# Shaping a minibinder against a DUF6593 domain

Our target is a DUF6593 domain-containing protein from Hymenochaetales: MSPAVGAYDLYFTGSRGNPRQCIIIGEDVEPIFYRFETPDVYMTNTTTTIYRNSDVVAAFDWTASSYLGLCTVRHRQPFPMSQLVLQGSSATARAFYLNQVKFEWRRDKDDPTGYSLYTAQNIRIASFRRQDQNTPVGPSHAFLQYTFVQPALLLESLLALCVNRWIDGNHV

We start from this 73-residue minibinder: RKRVMHIRNELDAAAAERMLRFLKRVAPEDVYDQLDPAVRAVMAGVPEGESVTVDVEVFEDEDGPTVEVTPVQ

Here is the predicted structure of the unmutated complex.
């Protein structure tokens, strides 16, 4: 299927299957360069820092317990990561809110590693799937196609996707 | 040491220029100023038409960022 008019692409590079350690780039309108970085410094204490270009824009503070931990987004109070993965419309869908507007990532039926982002009106606004491709910063193993322009929604969607992928990969 | 960026990329001359052009737009100036000559130094040892896989790493050190570009063995 052809992408919708106005679709934008992001490419995920770095380690396959590690949502906490990746570089995400886009070149459509302006350069996009996100990094999820989890240093391997402590055996029991893990923080993921999310950068946009040179700026820290968010962080995850993962706990060693069954509780996911805290998320800090720049200029917001810390909040539980569980708010990025609320109960969605089905067992394979998890929801989040931005500015009181509901969105949800749904796991694809035909590809258990794929996800699609939907609005409350059941409109698909993003799609994440595995695909190999070369990028300026190395090979990619996955890409995300999205149709919206709000930077805050993109950041929140990427944060929620990371937590969704972490839960599904770790069988949390 | 705290590593704050890690890129692994296979570079021939064209790929190196594409990587440098992209990172010039998005990386901090003090990172890019170290990165450009380090990549070019590695590429100077690569015969025409060949490629090398490199690790590009940025560390947050006491005196600011440190960039290391290392061929993968």
């Amino acid at each position: 299927m052809s992408p919708a008019v106005g679709a934008y692409d992001l490419y995920f590079t770095g380690s396959r299957g590690n949502p906490r350690q990746c570089i995400i780039i886009g070149e459509d309108v302006e350069p996009i360069f996100y990094r999820f970085e989890t240093p391997d410094v402590y055996m029991t204490n893990t923080t993921t820092t999310i950068y946009r270009n040179s700026d820290v824009v968010a962080a995850f503070d993962w706990t060693a317990s069954s509780y996911l931990g805290l998320c800090t987004v720049r200029h917001r109070q810390p909040f539980p990561m569980s708010q990025l993965v609320l109960q969605g419309s089905s067992a394979t869908a998890r929801a989040f809110y931005l500015n009181q507007v509901k969105f949800e990532w749904r796991r694809d039926k035909d590809d258990p590693t794929g996800y699609s982002l939907y609005t409350a009106q059941n409109i698909r606004i993003a799609s994440f799937r595995r695909q190999d491709q070369n990028t300026p910063v190395g090979p990619s193993h996955a890409f995300l196609q999205y149709t919206f322009v709000q930077p805050a929604l993109l950041l929140e969607s990427l944060l929620a996707l990371c937590v969704n992928r972490w839960i599904d990969g770790n069988h949390v | 040491r705290k590593r704050v960026m890690h890129i692994r990329n296979e570079l021939d001359a064209a790929a190196a220029e594409r990587m440098l052009r992209f990172l010039k737009r998005v990386a901090p100036e003090d990172v890019y100023d170290q990165l450009d000559p380090a990549v070019r130094a590695v590429m100077a040892g690569v015969p025409e038409g060949e490629s090398v896989t490199v690790d590009v790493e940025v560390f947050e050190d006491e005196d600011g960022p440190t960039v290391e570009v290392t061929p993968v063995q």

The site combines target strand residues, including Ile23, Ile25, Phe33, Arg35 and Tyr51, with loops carrying Glu27, Pro31 and the stretch from Thr135 to Gly138. The binder meets it mainly with its first strand and first helix. Every structure and binding effect we discuss is a prediction from modelled interfaces, not a measurement. We compare each variant with the working design, meaning the best one so far.

## 1. R18E+R25D

Against the target, R18E+R25D makes for a far worse predicted binder. In the starting helix, Arg18 forms a salt bridge with target Glu27 and leans on Pro136, while Arg25 rests against target Pro31. With both turned acidic, no reliable pose emerges. Repulsion between the new Glu18 and target Glu27 is plausible, though either swap could be responsible.

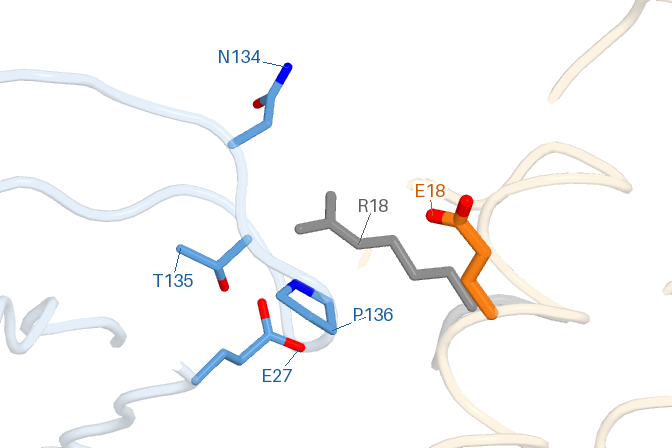
R18E laid onto the earlier pose near target Glu27, Thr135 and Pro136, with the old side chain gray, the new one orange and target residues blue. Each close-up shows one of several predicted models, with close polar atoms joined by dashes; only those that persist from model to model count as bonds in the text.

## 2. H6Y+P65H

Now, when it comes to H6Y+P65H, predicted binding gets much worse. Binder His6, in the first strand, only grazes target Ile23 and Glu37, and Pro65, in the third, makes no lasting contact. Yet the variant cannot be placed with confidence. The contacts don't explain this.

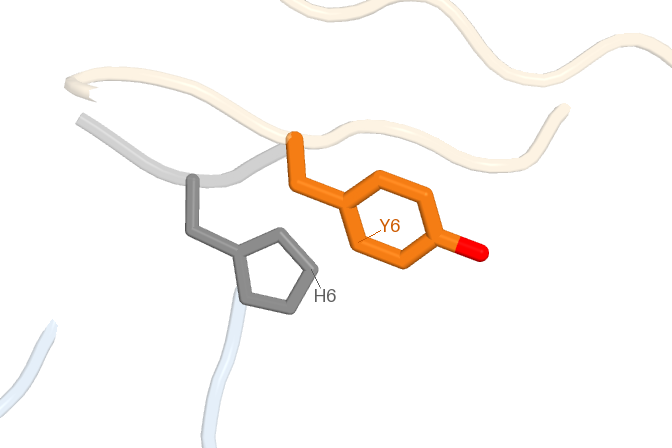
H6Y, with no target residue close enough to be drawn.

## 3. R3K+N9Y

Predicted engagement of the target by the R3K+N9Y variant wanes sharply. Binder Asn9 normally hydrogen-bonds to the backbone of target Pro136 and Gly138, while Arg3, in a loop, skims Gln21 and Glu37. The variant sits differently: Lys3 meets target Val101, and Tyr9 brushes Ile123, Thr147 and Val149. A bulky ring probably cannot replace the small amide that holds the target loop.

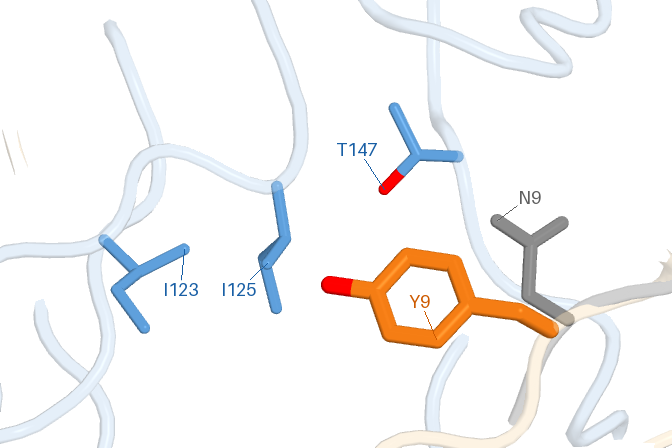
N9Y, with the old binder laid onto the new pose, near target Ile123, Ile125 and Thr147.

## 4. A15Q+A27L

Against the target, A15Q+A27L makes for a better predicted binder. Neither alanine has a lasting contact. Now Gln15, on the first helix, hydrogen-bonds to the backbone of target Thr135, and Leu27, in a loop, just reaches target Phe33. Binder Arg18 also settles against Thr135. Glutamine's length and amide suit an exposed backbone, although we can't divide the credit. Both swaps enter the working design.

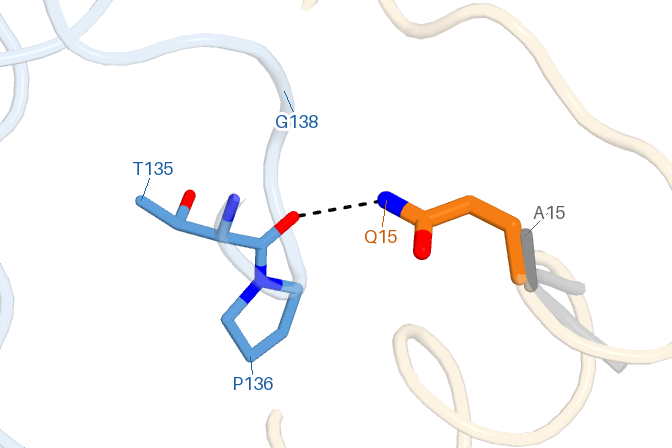
A15Q beside target Thr135, Pro136 and Gly138.

## 5. K2R+V4I

With K2R+V4I, predicted binding stays about where it was. Binder Lys2, in a loop, only grazes target Tyr51, whereas Arg2 hydrogen-bonds to it. In the first strand, Ile4 keeps valine's backbone hydrogen bond to target Arg35 but loses its contact with Tyr51. Gain and loss may cancel, and we keep neither swap.

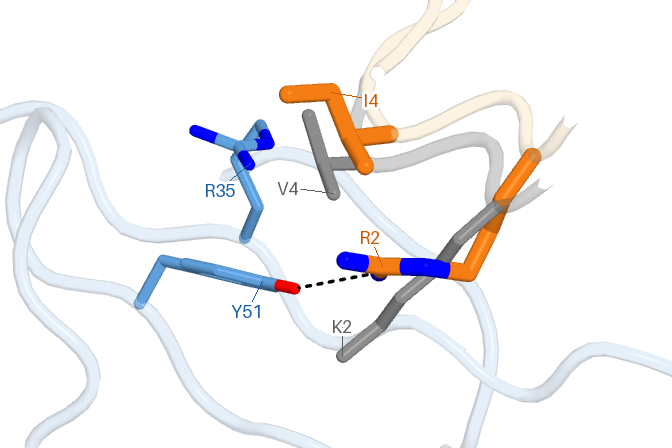
V4I and K2R near target Arg35 and Tyr51.

## 6. V4I+P37D

Engagement of the target by the V4I+P37D variant is predicted to intensify. Again, Ile4 retains the backbone bond to target Arg35 and gives up Tyr51. Binder position 37, in the second helix, makes no sustained contact as proline or aspartate. So the contacts don't account for the gain, and neither swap is tested alone. We carry both forward, alongside Gln15 and Leu27.

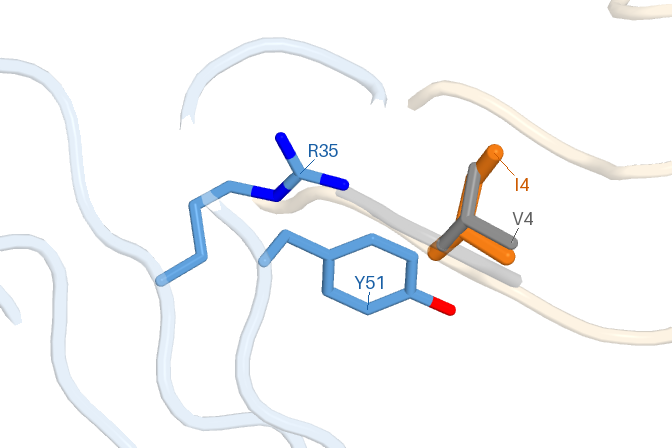
V4I near target Arg35 and Tyr51.

## 7. M19F+F22Y

Against the target, M19F+F22Y makes for a much poorer binder in the prediction. Look at the first helix: Met19 lies against target Pro136, and Phe22 nestles among target Ile25, Glu27, Pro31, Phe33, Pro136 and Val137. The variant finds no dependable pose. That largely hydrophobic pocket may not accommodate a hydroxyl, or the rigid ring at 19 may crowd the target loop.

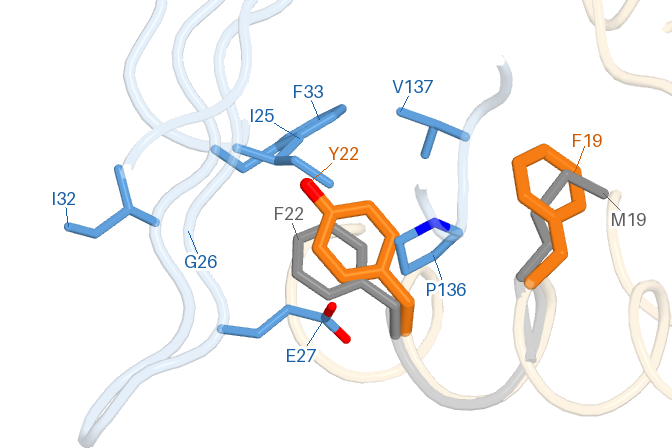
F22Y and M19F laid onto the earlier pose, near target Ile25, Glu27, Phe33, Pro136 and Val137.

## 8. F22M+R25K

When it comes to F22M+R25K, expected binding gets far worse. Methionine keeps binder position 22 hydrophobic, and lysine keeps the charge at 25, where arginine lies against target Pro31. Even so, the model cannot settle on a placement. Both swaps trade a flat group for a flexible chain, so shape may matter here.

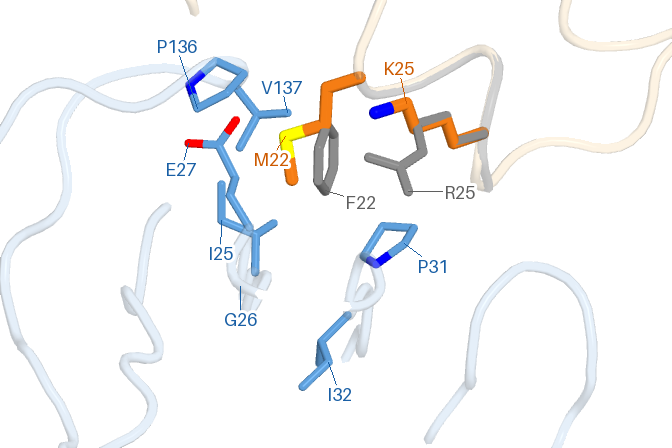
F22M and R25K laid onto the earlier pose, near target Ile25, Glu27, Pro31 and Val137.

## 9. M5A+V26F

Modelled engagement by the M5A+V26F variant falls steeply. Binder Met5 reaches from the strand to target Phe33 and Arg35, and Val26 reaches from the helix to Pro31 and Phe33. Afterwards, the binding geometry is uncertain. Alanine may leave a gap beside the target's Phe33 ring, while the new phenylalanine may overfill the neighbouring space.

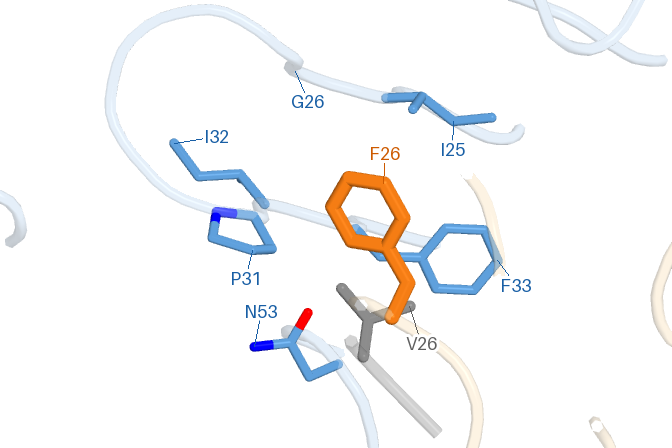
V26F near target Ile25, Pro31, Phe33 and Asn53.

## 10. R8E+F22I

R8E+F22I makes for a far weaker predicted binder. Arg8, on the binder's strand, only skims target Val137, Gly138 and Pro139, while Phe22 fills the pocket we just saw. No convincing complex results. Isoleucine is smaller and branches near the backbone, so it probably can't span that pocket, though the charge reversal may contribute.

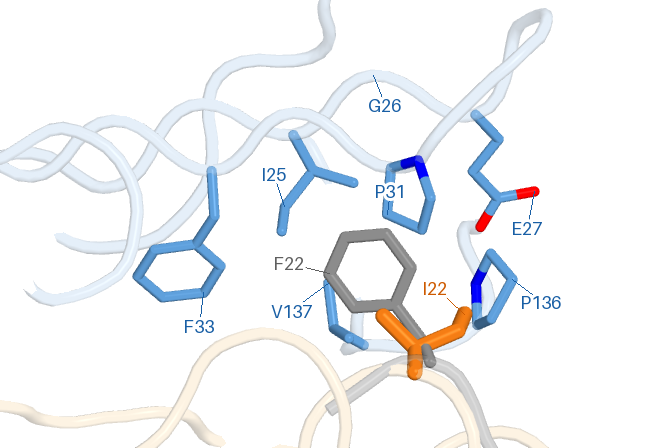
F22I among target Ile25, Glu27, Pro31, Phe33, Pro136 and Val137.

## 11. I7T+R18A

Now, with I7T+R18A, predicted binding gets much worse. Binder Ile7 sits against target Ile23 and Val137, and Arg18 pairs with Glu27 while lying along Thr135 and Pro136. The variant has no trustworthy pose. Threonine brings a hydroxyl to a greasy contact, and alanine cannot form the salt bridge; either could be costly.

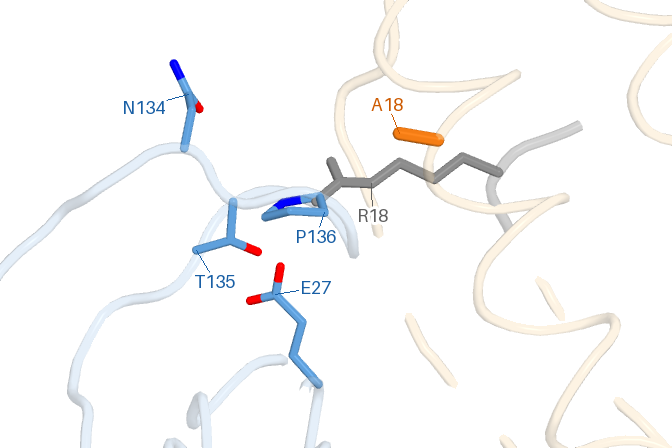
R18A near target Glu27, Asn134, Thr135 and Pro136.

## 12. I4V+Q15S

Engagement by the I4V+Q15S variant is predicted to wane. Binder Val4 keeps the backbone bond to target Arg35 and regains Tyr51. Ser15, however, loses glutamine's hydrogen bond to target Thr135, presumably because it is too short. That fits a useful role for Gln15, but position 4 changes too, so we can't be sure.

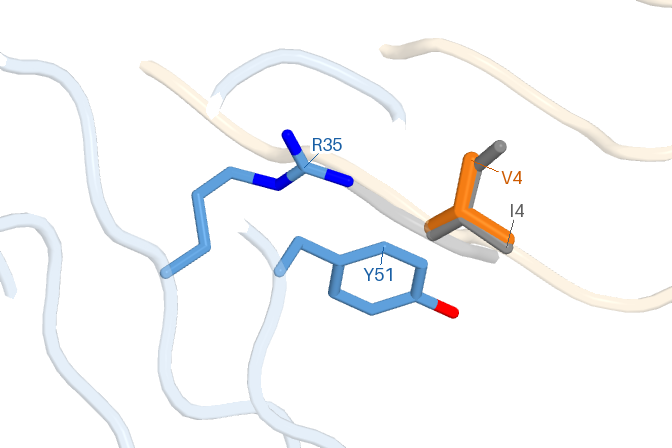
I4V near target Arg35 and Tyr51.

## 13. I4Y+H6L

Against the target, I4Y+H6L makes for a far worse binder in the model. Tyr4 preserves the backbone bond to target Arg35 and adds packing against Arg35 and Tyr51. Binder Leu6 brushes target Ile23 and Glu37, just as histidine does. These contacts don't explain the drop, and they remind us that more contact need not mean a better design.

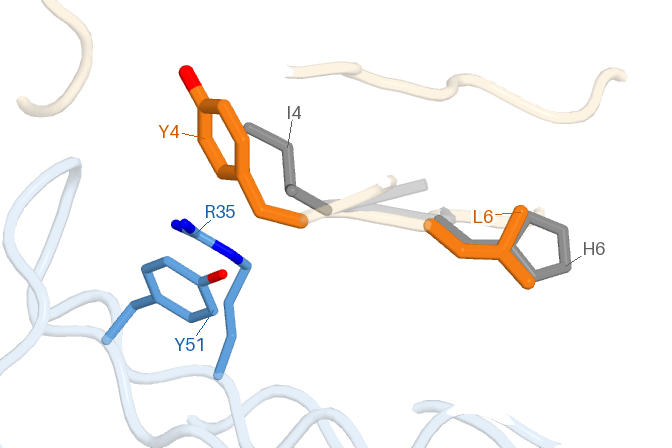
I4Y and H6L, with target Arg35 and Tyr51.

## 14. I4R+R18M

When it comes to I4R+R18M, computed binding gets far worse. Binder Ile4 bonds through its backbone to target Arg35, and Arg18 pairs with target Glu27; the variant loses any well-defined placement. Arg4 would put positive charge near Arg35. Methionine offers length at 18 without charge, so, like glutamate and alanine, it gives up the salt bridge.

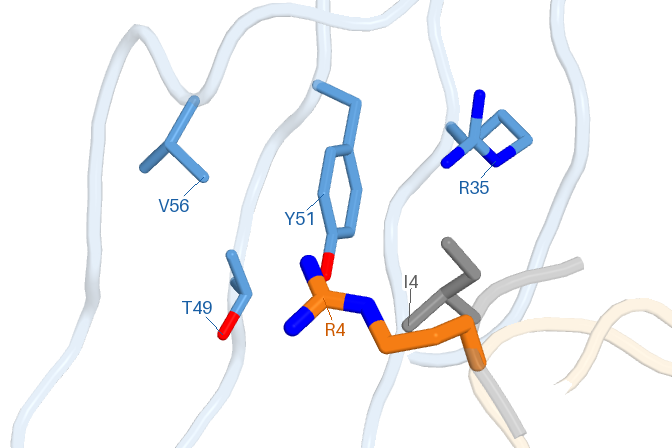
I4R laid onto the earlier pose, near target Arg35, Thr49, Tyr51 and Val56.

## 15. M5I+F22L

Predicted engagement by the M5I+F22L variant drops heavily. Both binder positions remain hydrophobic, yet no credible pose appears. Isoleucine may lack the reach of Met5 toward target Phe33 and Arg35, and leucine may lack the breadth of Phe22 between target Ile25 and Pro136. Hydrophobicity alone seems insufficient.

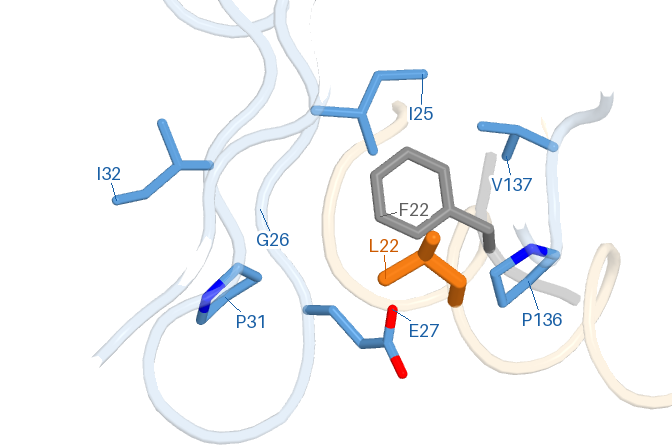
F22L near target Ile25, Glu27, Pro31, Pro136 and Val137.

## 16. I4Y+I7P

I4Y+I7P makes for a much worse predicted binder. Both swaps fall in the first strand, where Ile4 bonds to target Arg35 and Ile7 meets target Ile23 and Val137. The variant's position is left unresolved. Tyr4 allowed a pose in its earlier pairing, which casts suspicion on proline: it lacks a backbone NH and may distort the strand.

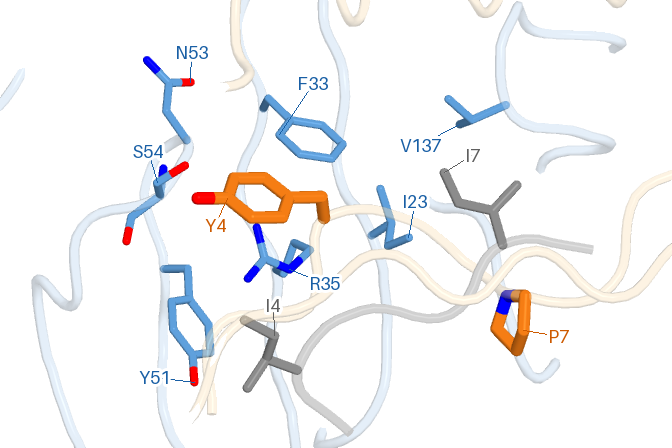
I4Y and I7P laid onto the earlier pose, near target Ile23, Arg35, Tyr51 and Val137.

## 17. F22R+L23M

Now, for F22R+L23M, predicted binding gets far worse. Binder Phe22 occupies its pocket, and neighbouring Leu23 rests against target Phe33 and Val137. The variant yields no reliable arrangement. Although target Glu27 is nearby, arginine would bring charge into mostly nonpolar surroundings, and methionine may fit less snugly than leucine.

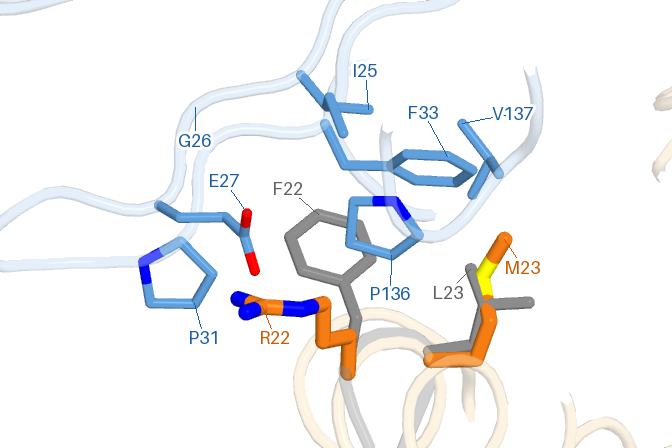
F22R and L23M laid onto the earlier pose, near target Ile25, Glu27, Phe33, Pro136 and Val137.

## What this target wants

The best design overall comes from variant 6 and carries V4I+A15Q+A27L+P37D. It is predicted to bind far better than the start, with a confidently modelled interface.

Here is its sequence: RKRIMHIRNELDAAQAERMLRFLKRVLPEDVYDQLDDAVRAVMAGVPEGESVTVDVEVFEDEDGPTVEVTPVQ

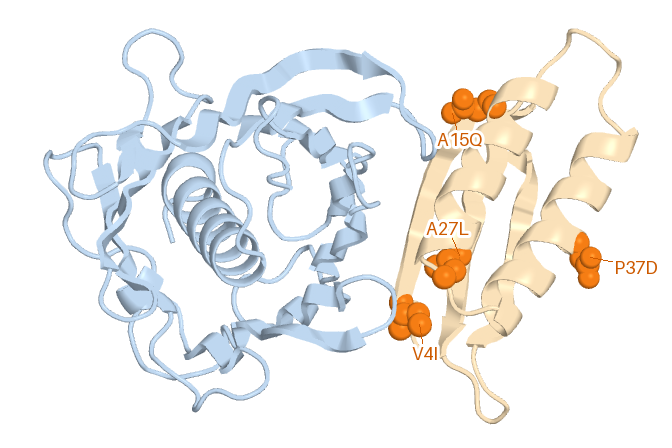
The whole final complex, with the target pale blue, the binder pale orange and side chains that differ from the start as orange spheres.

On the binder's helix, the predictions favor phenylalanine at 22, in the pocket around target Ile25, Phe33, Pro136 and Val137, supported by hydrophobic Met19, Leu23 and Val26. They favor Arg18 opposite target Glu27, a long hydrogen-bonding Gln15 reaching the Thr135 backbone, and Arg25 against Pro31.

On the strand, they favor Ile4 with its backbone bond to target Arg35, long, flexible Met5 over Phe33, hydrophobic Ile7 against Ile23 and Val137, and the small amide of Asn9 at the target loop's backbone. Leu27 and Asp37 arrive with predicted gains, but their own contributions are unclear.

Because every swap comes with a partner, these preferences are inferences. Still, the predictions argue against replacing the ring at 22, even with tyrosine, removing the positive charge at 18, resizing the side chains around target Phe33, or putting proline at 7 or bulk at 9.